The site on this target, a bacterial plasmid stabilization system protein, poses a mixed chemical problem. Aromatic and aliphatic side chains from its helices and strands lie among acidic and basic ones, so a binder has to cover greasy surface without stranding the nearby charges away from water.

Target sequence: MAEFEIFFKESVWKDIKKIPKKDLRKILKKIENLSDEPRPPGCEKLTGQERYRLRQGRYRIVYSIQENELTVWIVKISHRKDIYR

Starting binder, a nanobody (VHH): EVQLVESGGGLVQPGGSLRLSCAASGFKLRGLWQYWVRQAPGKGLEWVATITRRRGTKYYVDSVKGRFTISRDNAKKSLYLQMNSLRAEDTAVYYCARGLTLIYGGIVQIIDIKYRGQGTLVTVSS

The predicted pose of the binder on its target:
């Protein structure tokens, strides 16, 4: 089974700096698993784009898959703003 | 359980060479970046070199470019660091590590160190 290499867009560094360490570790664990299976249960393909979304707690992870290059690019990590808003 | 064991450190004179080895064991090392970091006395961790798993692309901190070479042997689950033209400022405990890394414009930013060994001491002294 093919292994995907995981890269992060530079802008994601700004996202990561805002995330508490305990939440970040859970997010990174979910990202790590994309190397073995880039379309895991719970991923959603975003309409009209070659992008996918996963959730981890109150966070959303947006990524793209470059199948021919066996590469996953993490594009954005964002907090769901307010659960009740 | 994942284990990383570094070896090959020692005392060497300036201008000398050492080859560090890192043996990996465990059932899941896929998807993580392979890299060397070092910690000089009284300082924080400094990233030294990274090699990508699939393409084998190599990245180095500027201070070691042209002197250090990262390599690997996937069949042996081993990572290596050939260190030539050693300088006093290379004195540090060297760790092999696996984790997630951001790469932008030739800059490597370690996001999370998932696994790290106990380290191997390199001392460069005349």
């Amino acid at each position: 089974m093919a292994e995907f290499e995981i890269f992060f867009k530079e802008s994601v560094w700004k996202d990561i700096k805002k995330i508490p360490k305990k939440d970040l570790r859970k997010i990174l664990k979910k990202i790590e698993n994309l190397s073995d299976e880039p379309r895991p249960p719970g991923c959603e393909k975003l309409t009209g784009q070659e992008r996918y979304r996963l959730r981890q707690g109150r966070y959303r992870i947006v990524y793209s898959i470059q199948e021919n290059e066996l590469t996953v690019w993490i594009v954005k990590i964002s907090h769901r703003k307010d659960i009740y808003r | 359980e994942v284990q990383l064991v570094e070896s090959g450190g020692g005392l060497v004179q300036p201008g000398g060479s050492l080859r560090l080895s890192c043996a990996a064991s465990g059932f899941k090392l896929r998807g993580l970046w392979q890299y060397w970091v070092r910690q000089a006395p009284g300082k924080g961790l400094e990233w030294v070199a990274t090699i990508t798993r699939r393409r084998g692309t190599k990245y180095y901190v500027d201070s070691v470019k042209g002197r250090f070479t990262i390599s690997r042997d996937n069949a042996k689950k081993s990572l290596y660091l050939q260190m030539n033209s050693l300088r006093a400022e290379d004195t540090a405990v060297y760790y092999c590590a696996r984790g997630l890394t951001l790469i932008y414009g030739g800059i490597v930013q370690i996001i999370d160190i998932k696994y790290r060994g106990q380290g191997t001491l390199v001392t460069v002294s005349s």

Residues are numbered sequentially along each chain, not by an antibody scheme. All structures and effects on binding were computed by a predictive model, and none was measured. Every edit was made in the binder's loops, CDR1 to CDR3, and the starting design served as the first running best.

## Variant 1: R53->M/L100->I

R53 in CDR2 and L100 in CDR3 had no assignable contacts, because the starting design could not be placed reliably on the target. With both edits made, the binder was predicted to bind about equally well. Removing a charge and moving a side-chain branch left its placement just as uncertain.

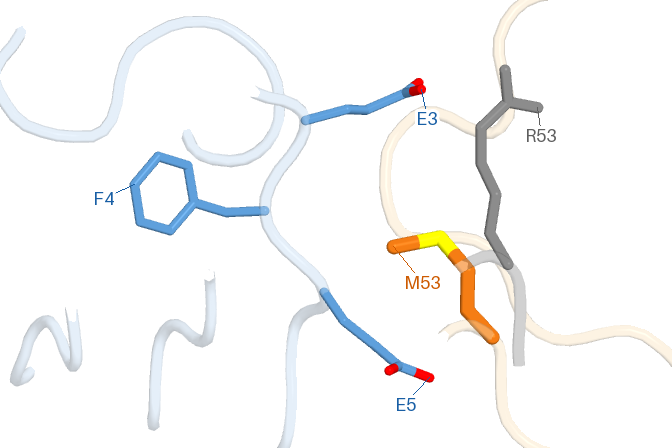
Binder edit R53->M near target E3, F4 and E5, with the old side chain gray, the new one orange and target residues blue. Each close-up shows one of several predicted models, with close polar atoms joined by dashes; a bond that most other predictions lack is treated as absent in the text.

## Variant 2: L100->F/L102->F

Two CDR3 leucines, neither with a known partner, became phenylalanines. This was expected to leave the complex about as strong as before. The larger aromatic side chains brought no settled binding mode.

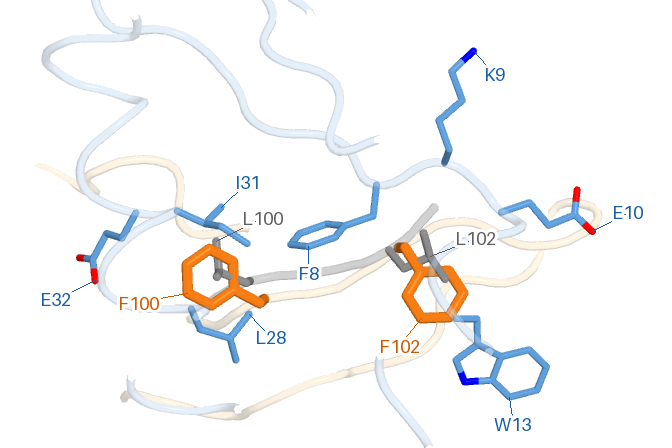
Binder edits L100->F/L102->F with target F8, W13, L28 and I31.

## Variant 3: I111->L

I111 in CDR3, also without defined contacts, became its isomer leucine. Scored against the running best, the variant was judged equivalent in predicted binding. Its position remained unresolved, leaving no contacts to interpret.

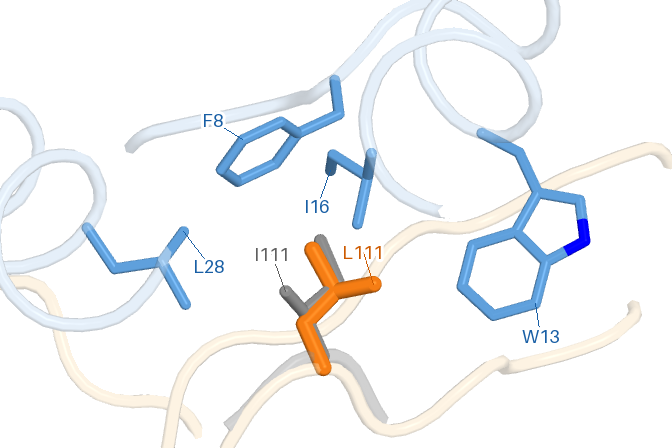
Binder edit I111->L with target F8, W13, I16 and L28.

## Variant 4: R30->W/L100->D

R30 in CDR1 became aromatic and L100 became acidic, neither having an established partner. With these edits, the binder was predicted to bind worse. Neither design docked convincingly, so contacts could not explain the loss. The starting design remained the running best.

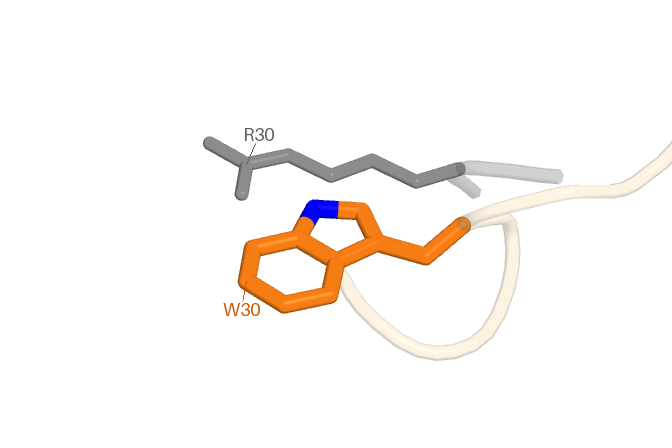
Binder edit R30->W, with the old binder laid onto the new pose and no target residue close enough to draw.

## Variant 5: R53->L

R53, still without a defined partner, was changed alone to leucine. The edit was expected to strengthen the complex, and this variant became the running best. The binder now had a credible pose, in which L53 lay against target strand residue E5 and made a backbone hydrogen bond to it. Leucine may have helped CDR2 settle along the strand, although a backbone bond does not explain a side-chain preference.

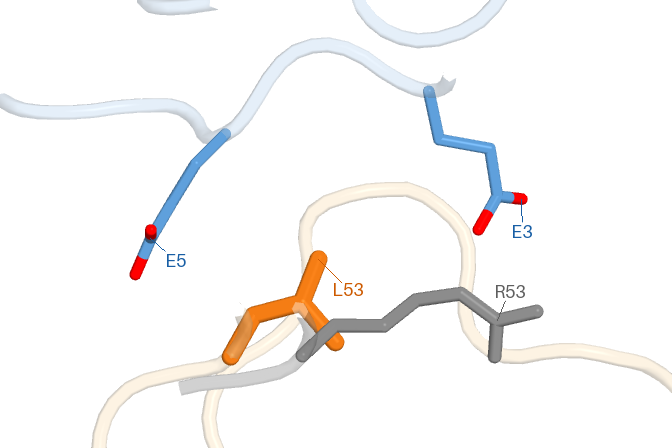
Binder edit R53->L with target E3 and E5.

## Variant 6: R54->Y/I111->M

R54 in CDR2 hydrogen-bonded to the backbone of target E3, made a backbone bond to target E5 and rested on target L70. Binder I111 lay against target F8, I16 and L28. Compared with the running best, the double variant's predicted binding was equivalent. Y54 preserved arginine's contacts and added packing on target E5, while M111 held no lasting contact. A gain and a loss may have cancelled.

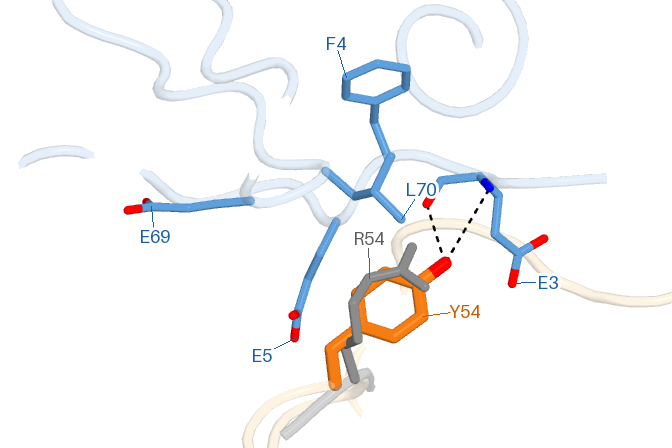
Binder edit R54->Y with target E3, E5 and L70.

## Variant 7: R55->Y

R55 in CDR2 only grazed target E5 and E69. With tyrosine there, the binder was predicted to bind equally well. Y55 was just as peripheral, which probably explained the tolerance. Binder I111 also picked up target W13, without evident benefit.

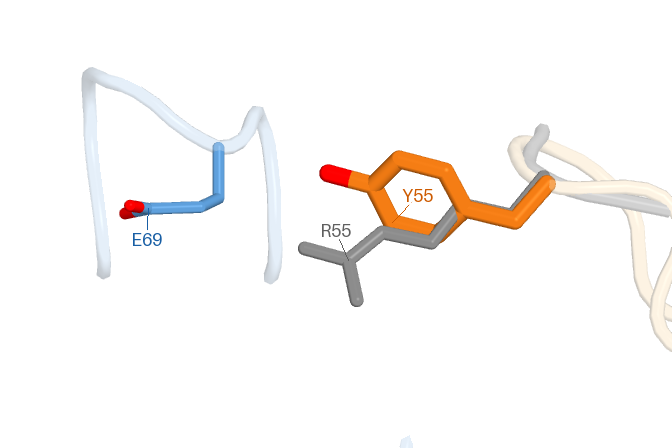
Binder edit R55->Y with target E69.

## Variant 8: L29->K

L29 in CDR1 made only glancing contact with target E3. Lysine was expected to leave the strength of the complex unchanged. Binder K29 packed against target D36 and formed a salt bridge with it. However, binder R30 lost its own bridge to that residue, binder G31 its backbone bond to target S35, and binder L100 its contact with target I6. The edit apparently traded old interactions for new.

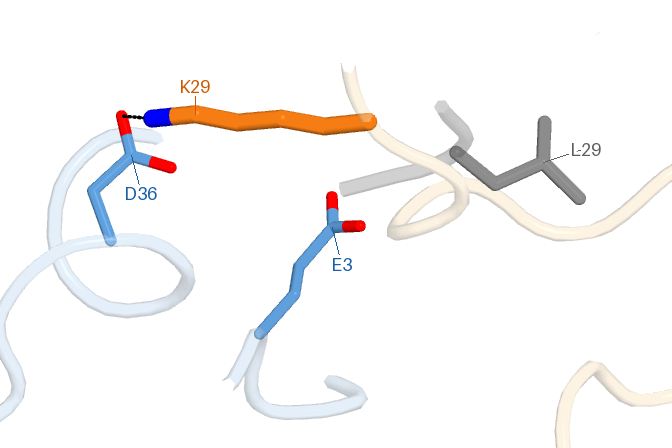
Binder edit L29->K with target E3 and D36, the old binder laid onto the new pose.

## Variant 9: L53->K/Q109->I

L53 packed against and backbone-bonded to target E5, while Q109 in CDR3 leaned on target W13. The variant was judged level with the running best in modelled binding. Both new residues kept those contacts, and K53 added a salt bridge to target E3. Binder W33 switched its hydrogen bond from target E5 to the backbone of target I6. A positive charge at position 53 thus seemed acceptable, at least alongside I109.

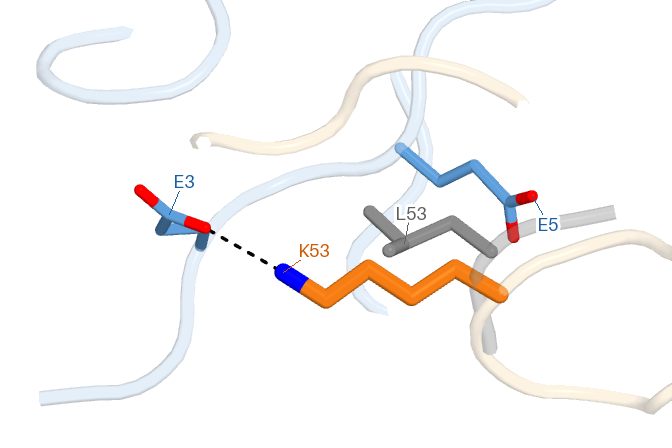
Binder edit L53->K with target E3 and E5.

## Variant 10: K114->Q

K114 in CDR3 formed a salt bridge with target E32 but also sat near the like charge of target K29. With neutral glutamine instead, the binder was predicted to bind worse. It could no longer be placed reliably, suggesting that the bridge was worth more than any relief from repulsion.

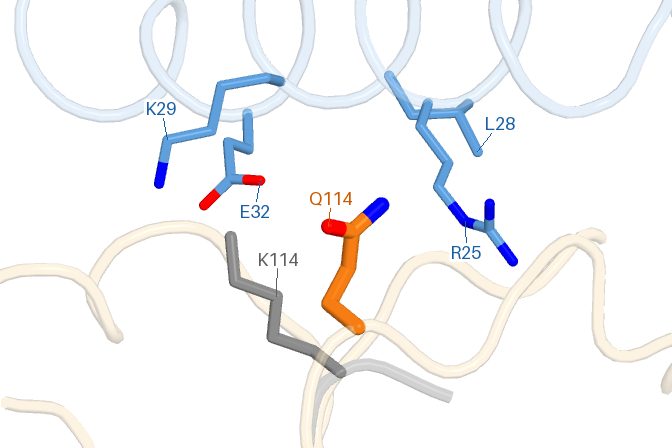
Binder edit K114->Q with target R25, L28, K29 and E32.

## Variant 11: R30->K

R30 formed a salt bridge with target D36. Lysine was expected to leave the complex about as stable. K30 kept the bridge, and binder Y104 gained contact with target K14. Either positive side chain seemed able to serve this aspartate.

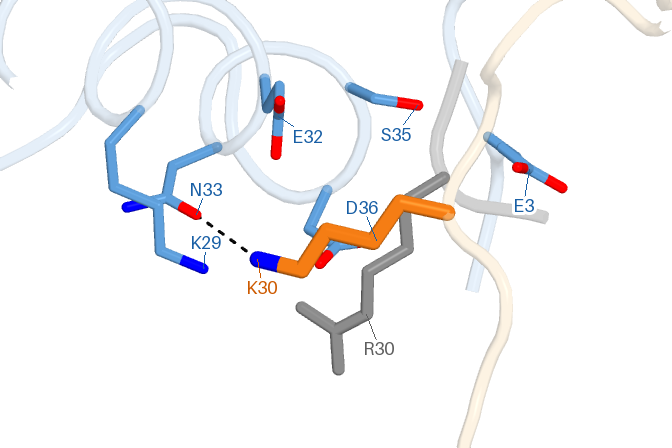
Binder edit R30->K with target E3, E32 and D36.

## Variant 12: R54->I

R54, which engaged target E3, E5 and L70, became isoleucine. Against the running best, predicted binding was judged worse. The pose became uncertain. Arginine and tyrosine had both hydrogen-bonded to the backbone of target E3, so isoleucine's lack of a side-chain donor was a plausible cause.

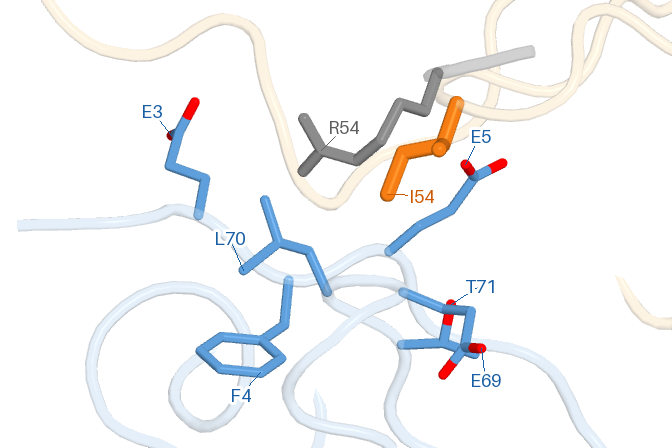
Binder edit R54->I with target E3, E5 and L70.

## Variant 13: I111->L

I111 sat on the hydrophobic patch of target F8, I16 and L28. With leucine there, the binder was predicted to bind better, and the edit joined R53->L in the running best. L111 kept those partners and also reached target W13, while binder D112 lost its packing on target L28.

Leucine branches farther from the backbone and may have fitted the patch more closely, since merely reaching target W13 had not helped in variant 7. The same edit had been neutral in variant 3, perhaps because refined packing mattered only once the binder had a settled pose.

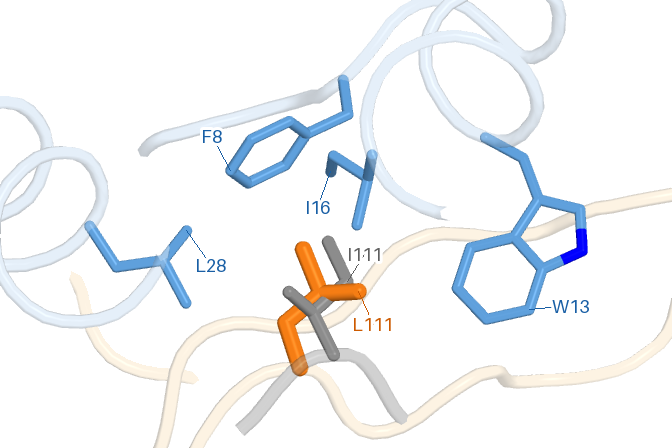
Binder edit I111->L with target F8, W13, I16 and L28.

## Variant 14: L100->I/L102->G

L100 contacted target I6, F8 and L28, and binder L102 covered target F8, V12 and W13. The paired edits were expected to weaken the complex. I100 lost target I6, and G102 only brushed target F8. Reduced hydrophobic burial was the likely cost, possibly compounded by glycine's flexibility, but the two edits' shares could not be separated.

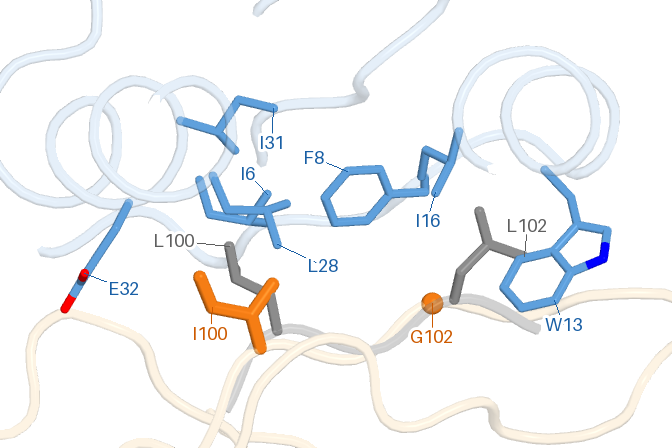
Binder edits L100->I/L102->G with target I6, F8, W13 and L28.

## Variant 15: L29->H/D112->S

L29 only skimmed target E3, and D112 in CDR3 scarcely reached target L28. Scored against the running best, the variant was judged far better in predicted binding, and both edits were carried forward. H29 lay against target E32, hydrogen-bonded to target N33 and made a backbone bond to target D36. Binder S112 hydrogen-bonded to target E32, and binder R30 gained a salt bridge with target E3.

Two marginal residues had become polar partners for an acidic helix end. Serine probably also removed repulsion between binder D112 and target E32. Neither edit was tested alone, so the credit belonged to the pair.

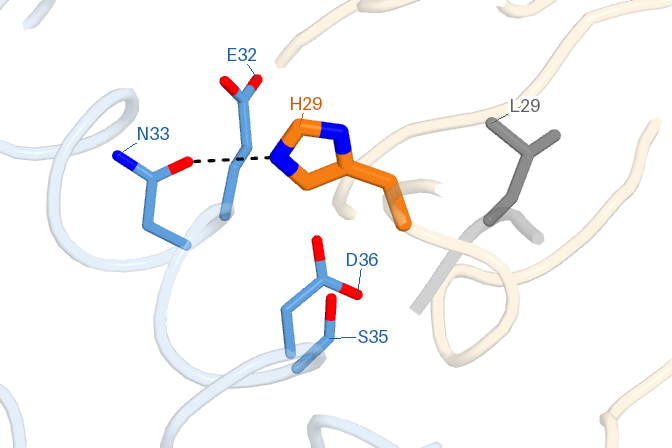
Binder edit L29->H with target E32, N33, S35 and D36, the old binder laid onto the new pose.

## Variant 16: L102->I

L102 rested on target F8, V12 and W13. With isoleucine, the binder was predicted to bind equally well. I102 kept the same partners, suggesting that hydrophobic bulk mattered more here than branching.

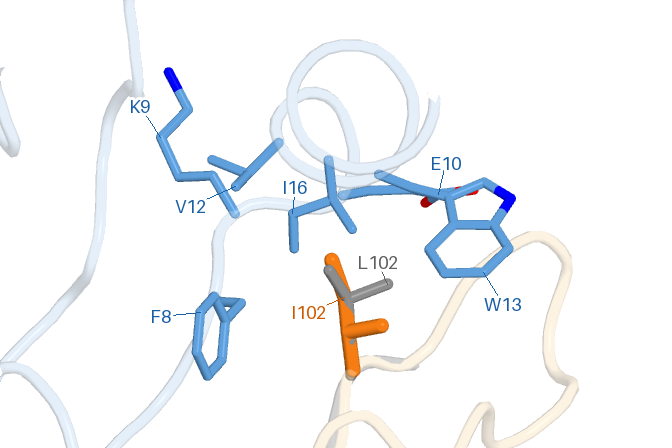
Binder edit L102->I with target F8, V12 and W13.

## Variant 17: L32->I/S112->N

L32 in CDR1 lay against target E32 and S35, and binder S112 hydrogen-bonded to target E32. The edits were expected to weaken the complex. I32 had no persistent contact, whereas N112 kept the hydrogen bond and added packing on target L28. Binder G31 gained a backbone-to-backbone bond with target I6. The lost CDR1 packing offered one explanation, though a cost from the larger asparagine could not be excluded.

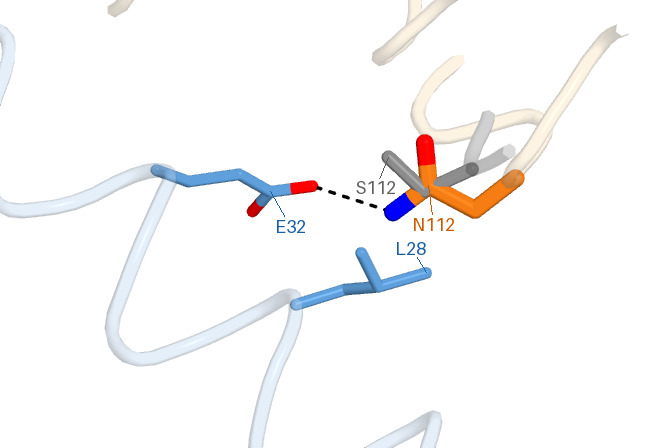
Binder edit S112->N with target L28 and E32.

## Variant 18: W33->Y/I103->N

W33 in CDR1 covered target E5 and F7 and hydrogen-bonded to the former, while I103 in CDR3 hardly met target E10. The variant's modelled binding was judged worse than that of the running best. Y33 kept the packing but bonded to the backbone of target I6 instead, and N103 stayed marginal. The contacts did not clearly explain the loss, as a similar switch had been tolerated in variant 9.

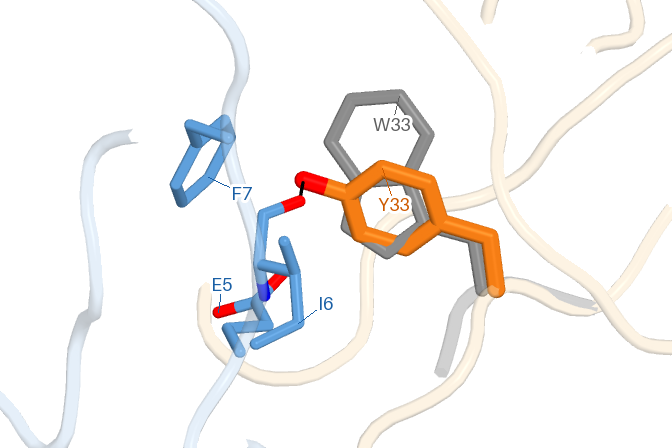
Binder edit W33->Y with target E5, I6 and F7.

## Variant 19: L100->Y/K114->R

L100 by now nestled among target I6, F8, L28, I31 and E32, and binder K114 packed against and salt-bridged to target E32. With both replaced, the binder was predicted to bind far worse. No reliable pose remained. Tyrosine may have been too large and polar for leucine's niche, or arginine may have disturbed the bridge despite keeping the charge.

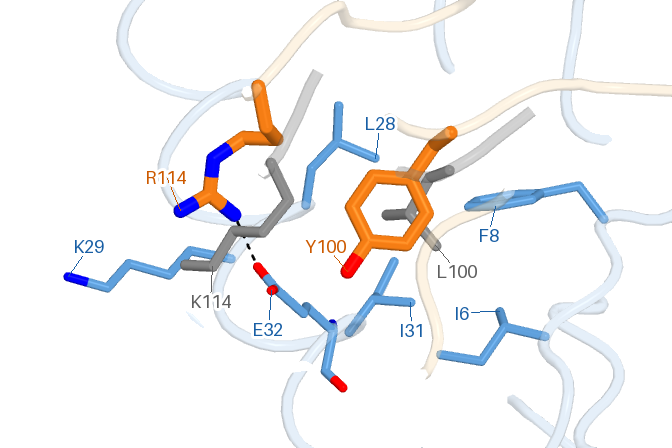
Binder edits L100->Y/K114->R with target I6, F8, L28, K29, I31 and E32.

## The best design and what the target favored

Variant 15 was the best overall. It carried L29->H/R53->L/I111->L/D112->S, had a confidently modelled interface and was predicted to bind far better than the start.

Final sequence: EVQLVESGGGLVQPGGSLRLSCAASGFKHRGLWQYWVRQAPGKGLEWVATITLRRGTKYYVDSVKGRFTISRDNAKKSLYLQMNSLRAEDTAVYYCARGLTLIYGGIVQILSIKYRGQGTLVTVSS

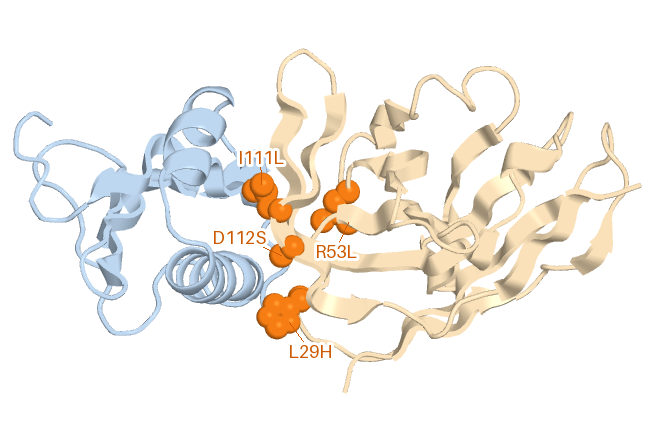
The whole final complex, with the target pale blue, the binder pale orange and side chains that differ from the start as orange spheres.

The predictions favored aliphatic CDR3 side chains over the hydrophobic surface around target F8, W13 and L28: leucine at binder positions 100 and 111, and leucine or isoleucine at 102. Around target E32, N33 and D36, they favored polar partners, namely lysine at binder position 114 and histidine at 29 together with serine at 112. Arginine or lysine served at binder position 30.

Beside target E3 and E5, the predictions favored leucine over the original arginine at binder position 53, and a long hydrogen-bond donor at 54. Binder L32 and W33 also carried contacts worth retaining, while position 55 tolerated a change.

The predictions argued most directly against glutamine at binder position 114 and isoleucine at 54. On the less certain evidence of paired edits, they also disfavored aspartate or tyrosine at 100 and glycine at 102. A new salt bridge did not by itself ensure better predicted binding, particularly when it displaced an existing one.